A serine at the end of a helix marks this binding site, offering a hydroxyl group beside a patch of leucine, isoleucine and valine side chains. It belongs to the target, a bacterial protein of the nuclear transport factor 2 family. The binder is a nanobody, numbered sequentially along its chain.

Target sequence: MILLFLAIGSSDNSDSKKTTKDPRTQRIESQFSQWDGSHRNLVKLIKESMNDAKSFEHVETSYWDMGEYLIVKTTFRGKNAFGGVVKNWVKAKVDLDGNILEVLEQGP

Starting nanobody: EVQLVESGGGVVQPGGSLRLSCAASGFTFRLYAMYWYRQAAGIERELIASITGGGSTNYVDSVKGRFTISRDNSENTMYLQMNSLRAEDTGLYYCATQVNLGGDGTTVWGQGTLVTVSS

Folding the sequences together gives this model.
Amino acid sequence: MILLFLAIGSSDNSDSKKTTKDPRTQRIESQFSQWDGSHRNLVKLIKESMNDAKSFEHVETSYWDMGEYLIVKTTFRGKNAFGGVVKNWVKAKVDLDGNILEVLEQGP
Amino acid sequence: EVQLVESGGGVVQPGGSLRLSCAASGFTFRLYAMYWYRQAAGIERELIASITGGGSTNYVDSVKGRFTISRDNSENTMYLQMNSLRAEDTGLYYCATQVNLGGDGTTVWGQGTLVTVSS
Repeated sequence: MILLFLAIGSSDNSDSKKTTKDPRTQRIESQFSQWDGSHRNLVKLIKESMNDAKSFEHVETSYWDMGEYLIVKTTFRGKNAFGGVVKNWVKAKVDLDGNILEVLEQGP
Repeated sequence: EVQLVESGGGVVQPGGSLRLSCAASGFTFRLYAMYWYRQAAGIERELIASITGGGSTNYVDSVKGRFTISRDNSENTMYLQMNSLRAEDTGLYYCATQVNLGGDGTTVWGQGTLVTVSS
């Protein structure tokens, strides 16, 4: 959810939305692209490790808020060492500022 | 490019101790789980210990209480402290990691360091 508004004014029904985001939610949401939901730093890490980074295609990103950190899972497509396009995922532990703390798992 | 180099193997009597090192380069070491494997003659490599980037460890039953895996992220080095060594611990010891995210299960291996436990 990407609803941020500072209500200023005379009524609740002004031309502004009533939703406000607390600073923690804004901090977390800033890690993710508003265009496709990808996690910017995790995508960067994945691309740095790929044989063909230009083949990277984001599929889906989910995250779980663990309090002091997030778990982020990114599913993506890319070419393997043999040139075949495969679908893969990576899970990482991420701090509240978007820094990758560790790579937890990868698969299918 | 990713490289892993093991050292510290040698010949030791039963009951003795050795400390193995695995020097890592070419990747952001602190992010990735690291593994120790061993291979006795005529047997497939077996995982014996693991340590996550955050320092959580796991061991197979045959080495619990005798071996300790550790890492120093500032030195890009993983260790295996082996105590109370037995003849059955003889083998080639490898460090390993998986840093090719989304690759086809590529594991990076060192060349191994030989541990011989004999009287």

All structures and outcomes here come from a computational model, and none is measured in the laboratory. Each round is compared with the parent sequence, meaning the best design so far.

## Round 1: G102N and G105L

In the binder's CDR3 loop, the backbone of G102 hydrogen-bonds to target N88 and Q106, while G105 has no consistent partner. The substitutions are predicted to destabilize the complex. No reliable binding geometry emerges; losing glycine flexibility at either position could be responsible.

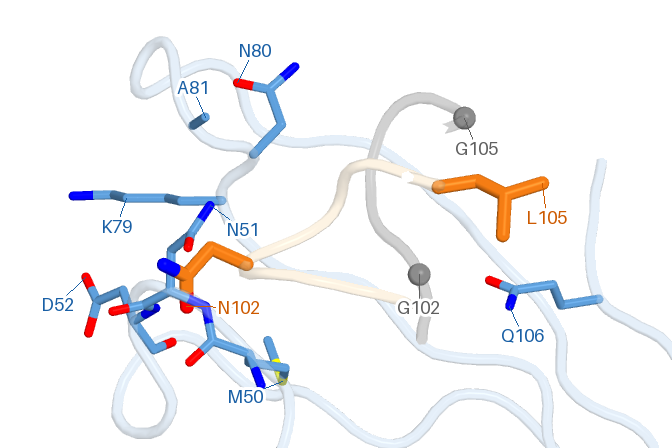
G102N and G105L overlaid on the parent's pose, with old side chains gray, new ones orange and target residues, including N51 and Q106, blue. Throughout, dashed lines are the polar contacts of just the one model drawn; the description keeps to bonds found in a majority of the models.

## Round 2: R30F and N100H

Binder R30, in CDR1, hydrogen-bonds to the backbone of target I100, and binder N100, in CDR3, grazes target S49, M50, N51 and Q106. The calculation disfavors the pair. The variant cannot be placed confidently, though phenylalanine's inability to supply arginine's hydrogen bond may contribute.

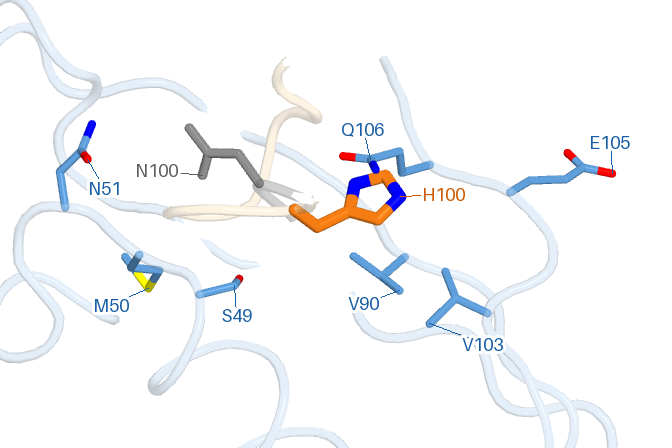
N100H overlaid on the parent's pose near target S49, M50 and N51.

## Round 3: N100Y and L101N

Beside the lightly engaged N100, binder L101 nestles against target L45, I46, S49, V90 and V103, its backbone bonding to S49. The result is a predicted loss. There is no dependable pose, but polar asparagine probably suits this greasy patch poorly.

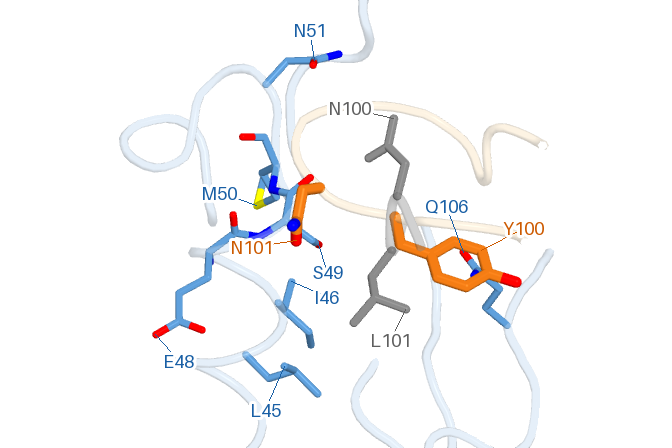
L101N and N100Y overlaid on the parent's pose near target L45, I46 and S49.

## Round 4: T52S and N100Y

Binder T52, in CDR2, only brushes target E102, and N100 is similarly peripheral. The modelled interface improves, and both substitutions enter the parent sequence. S52 remains marginal, while the Y100 backbone bonds to target Q106 and binder L101 loses its bond to S49. Tyrosine may help by repositioning the loop, although its effect is not isolated.

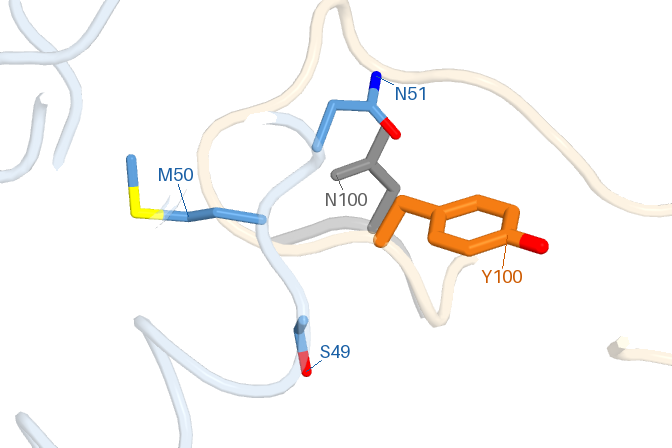
N100Y beside target S49, M50 and N51.

## Round 5: G53K and L101N

Binder G53, in CDR2, now skims target E102, while binder L101 rests on target L45, I46, S49 and V90. A large predicted loss follows, with no credible pose. L101N has now failed with different companions, suggesting that the hydrophobic side chain matters.

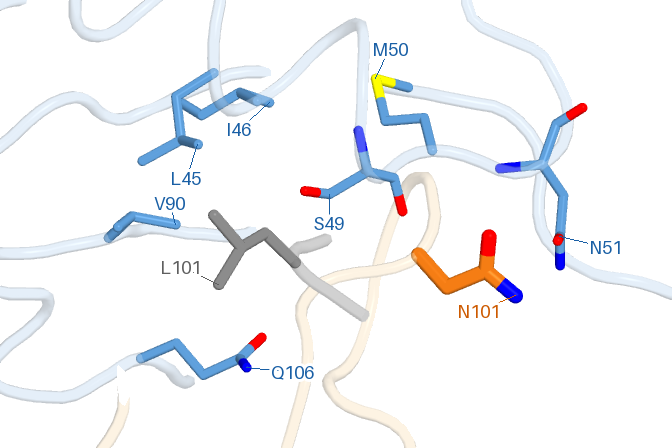
L101N overlaid on the parent's pose near target I46, S49 and V90.

## Round 6: L101S and G102N

These substitutions replace the same leucine and the glycine whose backbone bonds to target N88 and Q106. They are expected to hurt greatly. The binder's position is unresolved, but serine is probably too small and polar to stand in for leucine.

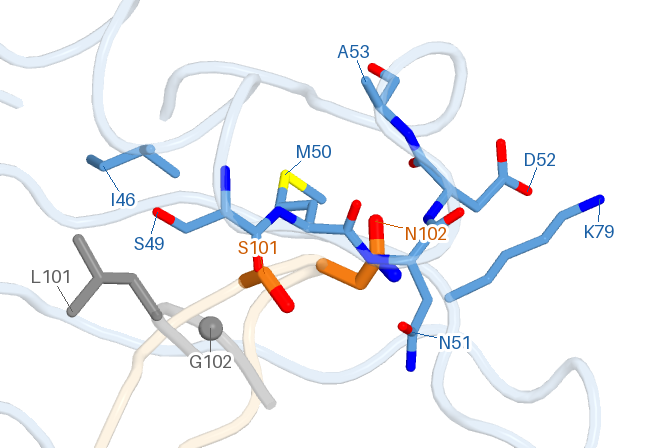
L101S and G102N overlaid on the parent's pose near target I46, S49 and N51.

## Round 7: Q98S and G102Q

Binder Q98, in CDR3, lightly meets target Q106, which also bonds to the G102 backbone. The modelled interface deteriorates. The S98 backbone bonds to Q106 and Q102 leans on target M50, but binder L101 leaves target L45. The new contacts may not repay the loss of glycine's backbone bonds.

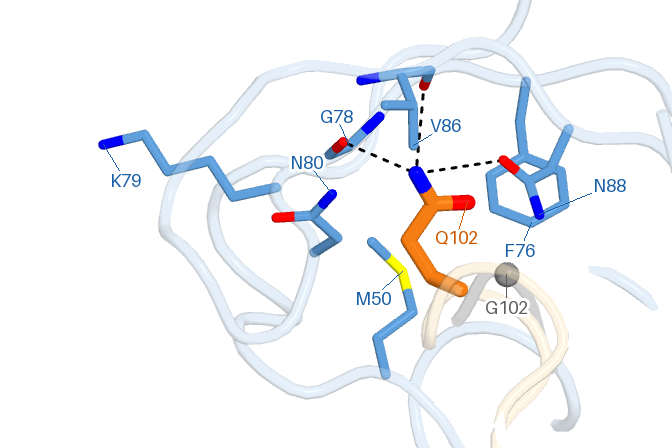
G102Q among target M50, F76 and N88.

## Round 8: G53I and G102V

Branched side chains replace binder G53, near target E102, and G102, bonded to target N88 and Q106. The calculation strongly disfavors them and finds no convincing pose. Isoleucine and valine restrict backbone angles, which might distort either loop.

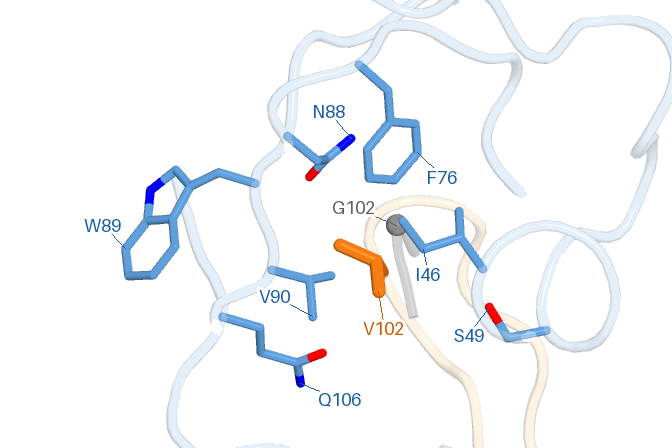
G102V with target F76, N88 and Q106.

## Round 9: Q98K and G103L

Binder Q98 and G103 make only glancing contact with target Q106 and N88, respectively. The substitutions are predicted to stabilize the complex and are carried forward. The K98 backbone bonds to Q106, L103 lies against target N51 and N80, and binder L101 regains its bond to S49. Leucine plausibly adds buried surface against the target's loops, though either substitution could contribute.

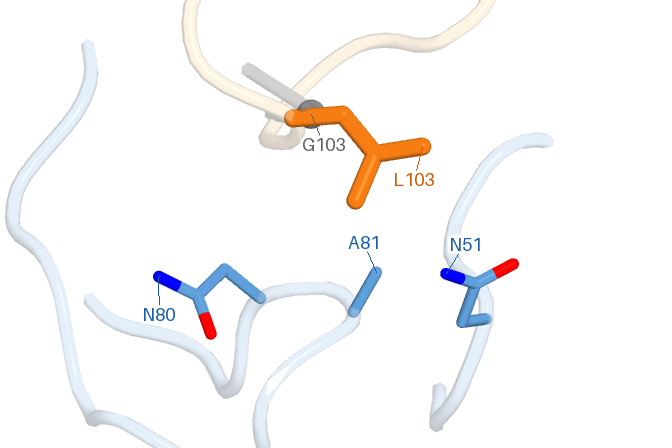
G103L beside target N51, N80 and A81.

## Round 10: Y32W and G102N

Binder Y32, in CDR1, sits against target V103, while G102 now merely brushes target F76, V86 and N88. This pair brings a predicted gain and joins the parent sequence.

W32 spans target S49 and V103. N102 contacts target M50 and hydrogen-bonds to N51 and the K79 backbone. Binder L101 trades target L45 for Q106 and now bonds to S49 backbone to backbone, while binder G53 loses a bond to target E102.

The larger ring and the new polar bonds may both help. The earlier losses with G102N may reflect its companions, or backbone bonds that glycine was still making then.

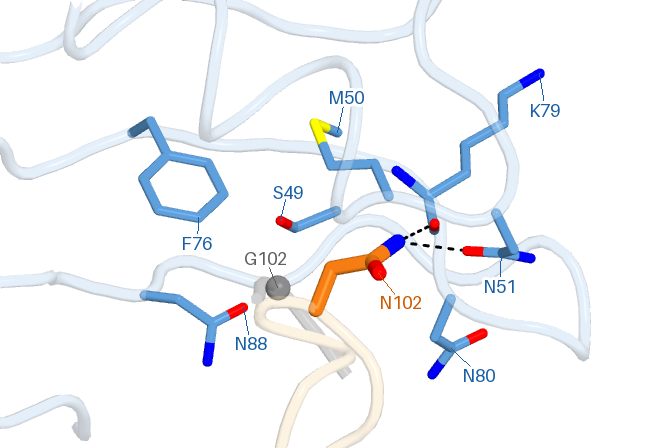
G102N among target M50, N51 and K79.

## Round 11: L103G and G105L

Binder L103 covers target N80 and A81, whereas G105 has no steady contact. Exchanging their side chains is predicted to destabilize the complex severely. No trustworthy pose remains, suggesting that leucine at 105 cannot replace the packing at 103.

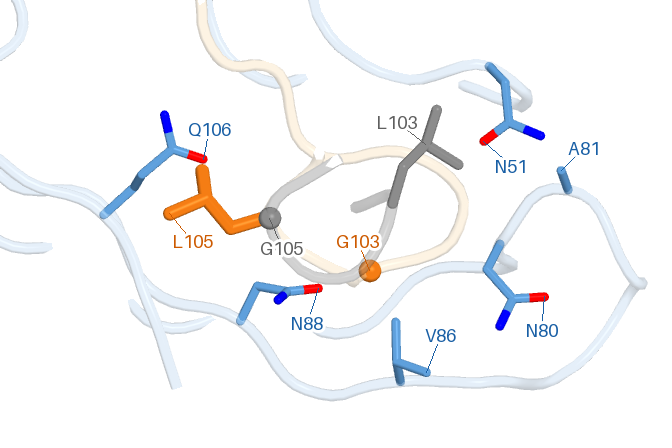
L103G and G105L overlaid on the parent's pose near target N80, A81 and Q106.

## Round 12: V99N and L103G

Binder V99, in CDR3, just reaches target S49, and L103 lies on target N80 and A81. The modelled interface deteriorates sharply. N99 and G103 only graze the target, although the binder's Y100 backbone regains a bond to Q106. Lost leucine packing is a likely cost, but V99N may share the blame.

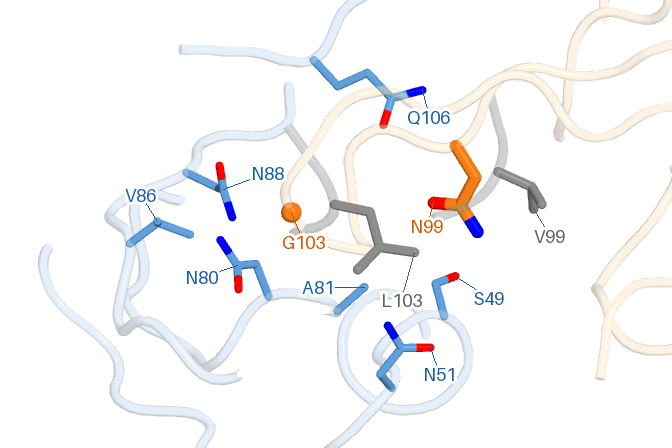
L103G and V99N with target S49, N80 and A81.

## Round 13: V99N and G105L

Binder V99 hardly meets target S49, and G105 has no regular partner. Replacing both produces a large predicted loss. N99 stays marginal, L105 contacts target G107, and binder L101 loses target V90. These peripheral positions may shape the loop that presents L101.

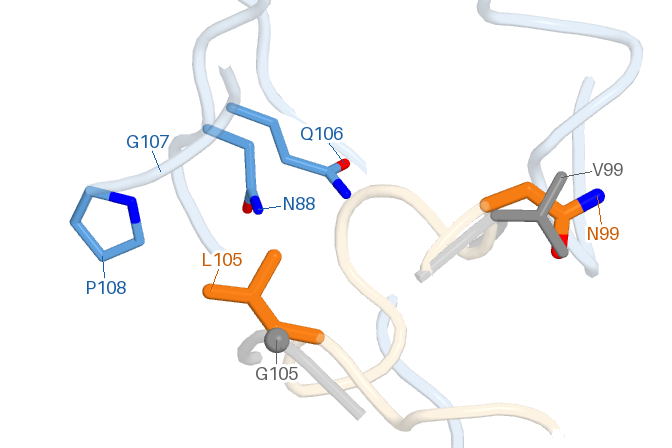
G105L and V99N near target Q106, G107 and P108.

## Round 14: A33P and V99N

Binder A33, in CDR1, lacks a lasting contact, while V99 skims target S49. The pair is heavily disfavored by the calculation. P33 brushes target V103 and N99 brushes Q106. Binder L103 gains target F76 and N88, but W32 loses target S49 and binder L101 loses Q106, possibly because both loops shift.

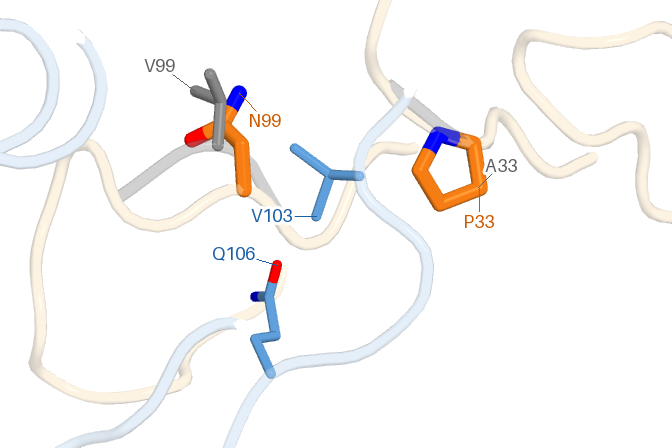
V99N and A33P near target V103 and Q106.

## Round 15: A33P and G105L

Neither binder A33 nor G105 consistently engages the target. Their replacement is expected to hurt substantially. P33 grazes target V103, L105 finds no steady partner, and binder W32 gains target L45. These contacts do not explain the loss.

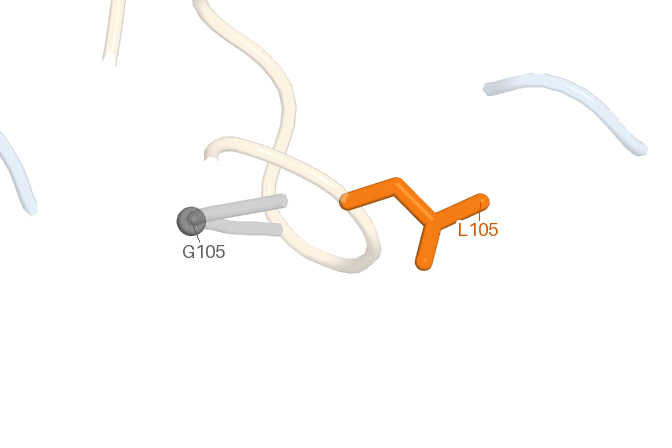
G105L with the parent overlaid on the new pose and no target residue close enough to draw.

## Round 16: Y100W and L103F

Binder Y100 lightly touches target S49 and Q106, and L103 rests on target N80 and A81. The outcome is a predicted loss. W100 presses against target S49 and M50, while F103 moves to target P108. Leaving N80 and A81 may cost more than the bulkier rings return.

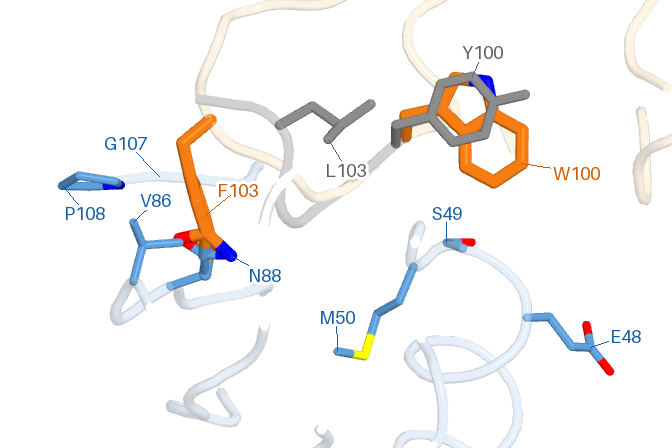
L103F and Y100W with target S49, M50 and P108.

## Round 17: R30L and V99L

Binder R30 now only brushes target I100 and L101, as V99 does target S49. The calculation strongly disfavors the substitutions and yields no reliable pose. Such faint contacts leave the loss unexplained, though charge or loop shape could matter.

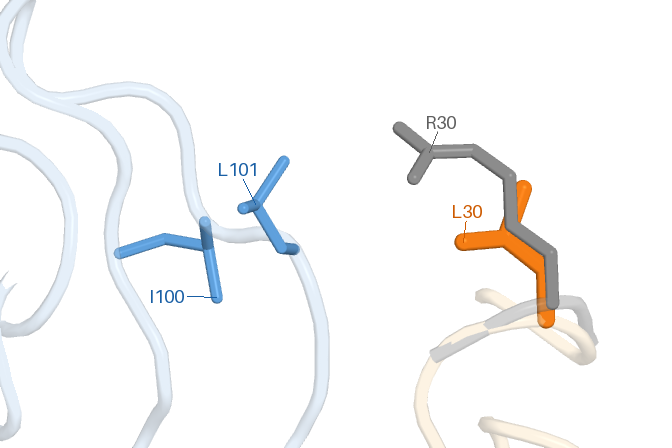
R30L beside target I100 and L101.

## What the predictions favor

The best design comes from round 10 and carries Y32W, T52S, Q98K, N100Y, G102N and G103L. It shows a large predicted gain over the start, with moderate confidence in its modelled interface.

Final nanobody: EVQLVESGGGVVQPGGSLRLSCAASGFTFRLWAMYWYRQAAGIERELIASISGGGSTNYVDSVKGRFTISRDNSENTMYLQMNSLRAEDTGLYYCATKVYLNLDGTTVWGQGTLVTVSS

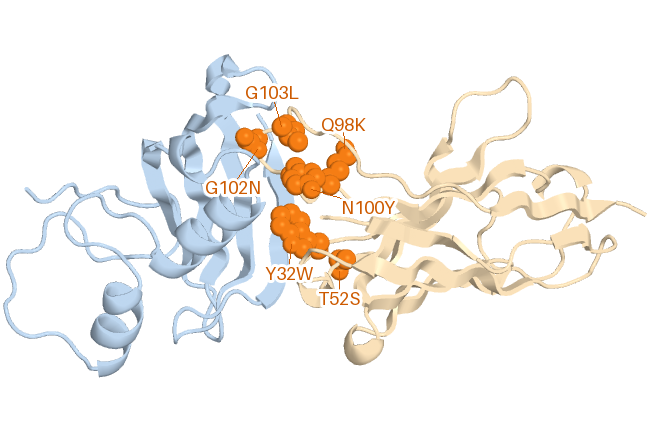
The final complex, with the target pale blue, the binder pale orange and side chains that differ from the start as orange spheres.

The predictions favor nonpolar side chains across the target's helix and strands. Binder L101 covers target I46, S49, V90 and Q106, and aromatic W32 spans target S49 and V103. Binder L31, never varied, lies against target L45, I100, L101 and E102. At the target's loops, the favored design places a short amide, N102, by M50, N51 and K79, and a leucine, L103, on N80 and A81. Backbone hydrogen bonds from binder L31, G54, K98 and L101 complete the interface.

The calculation argues against small polar residues at binder position 101, glycine or phenylalanine at 103, and valine or glutamine at 102. It also favors keeping binder R30, A33, V99 and G105, despite their scant contact. Because every substitution is tested in a pair, these preferences for single positions remain inferences.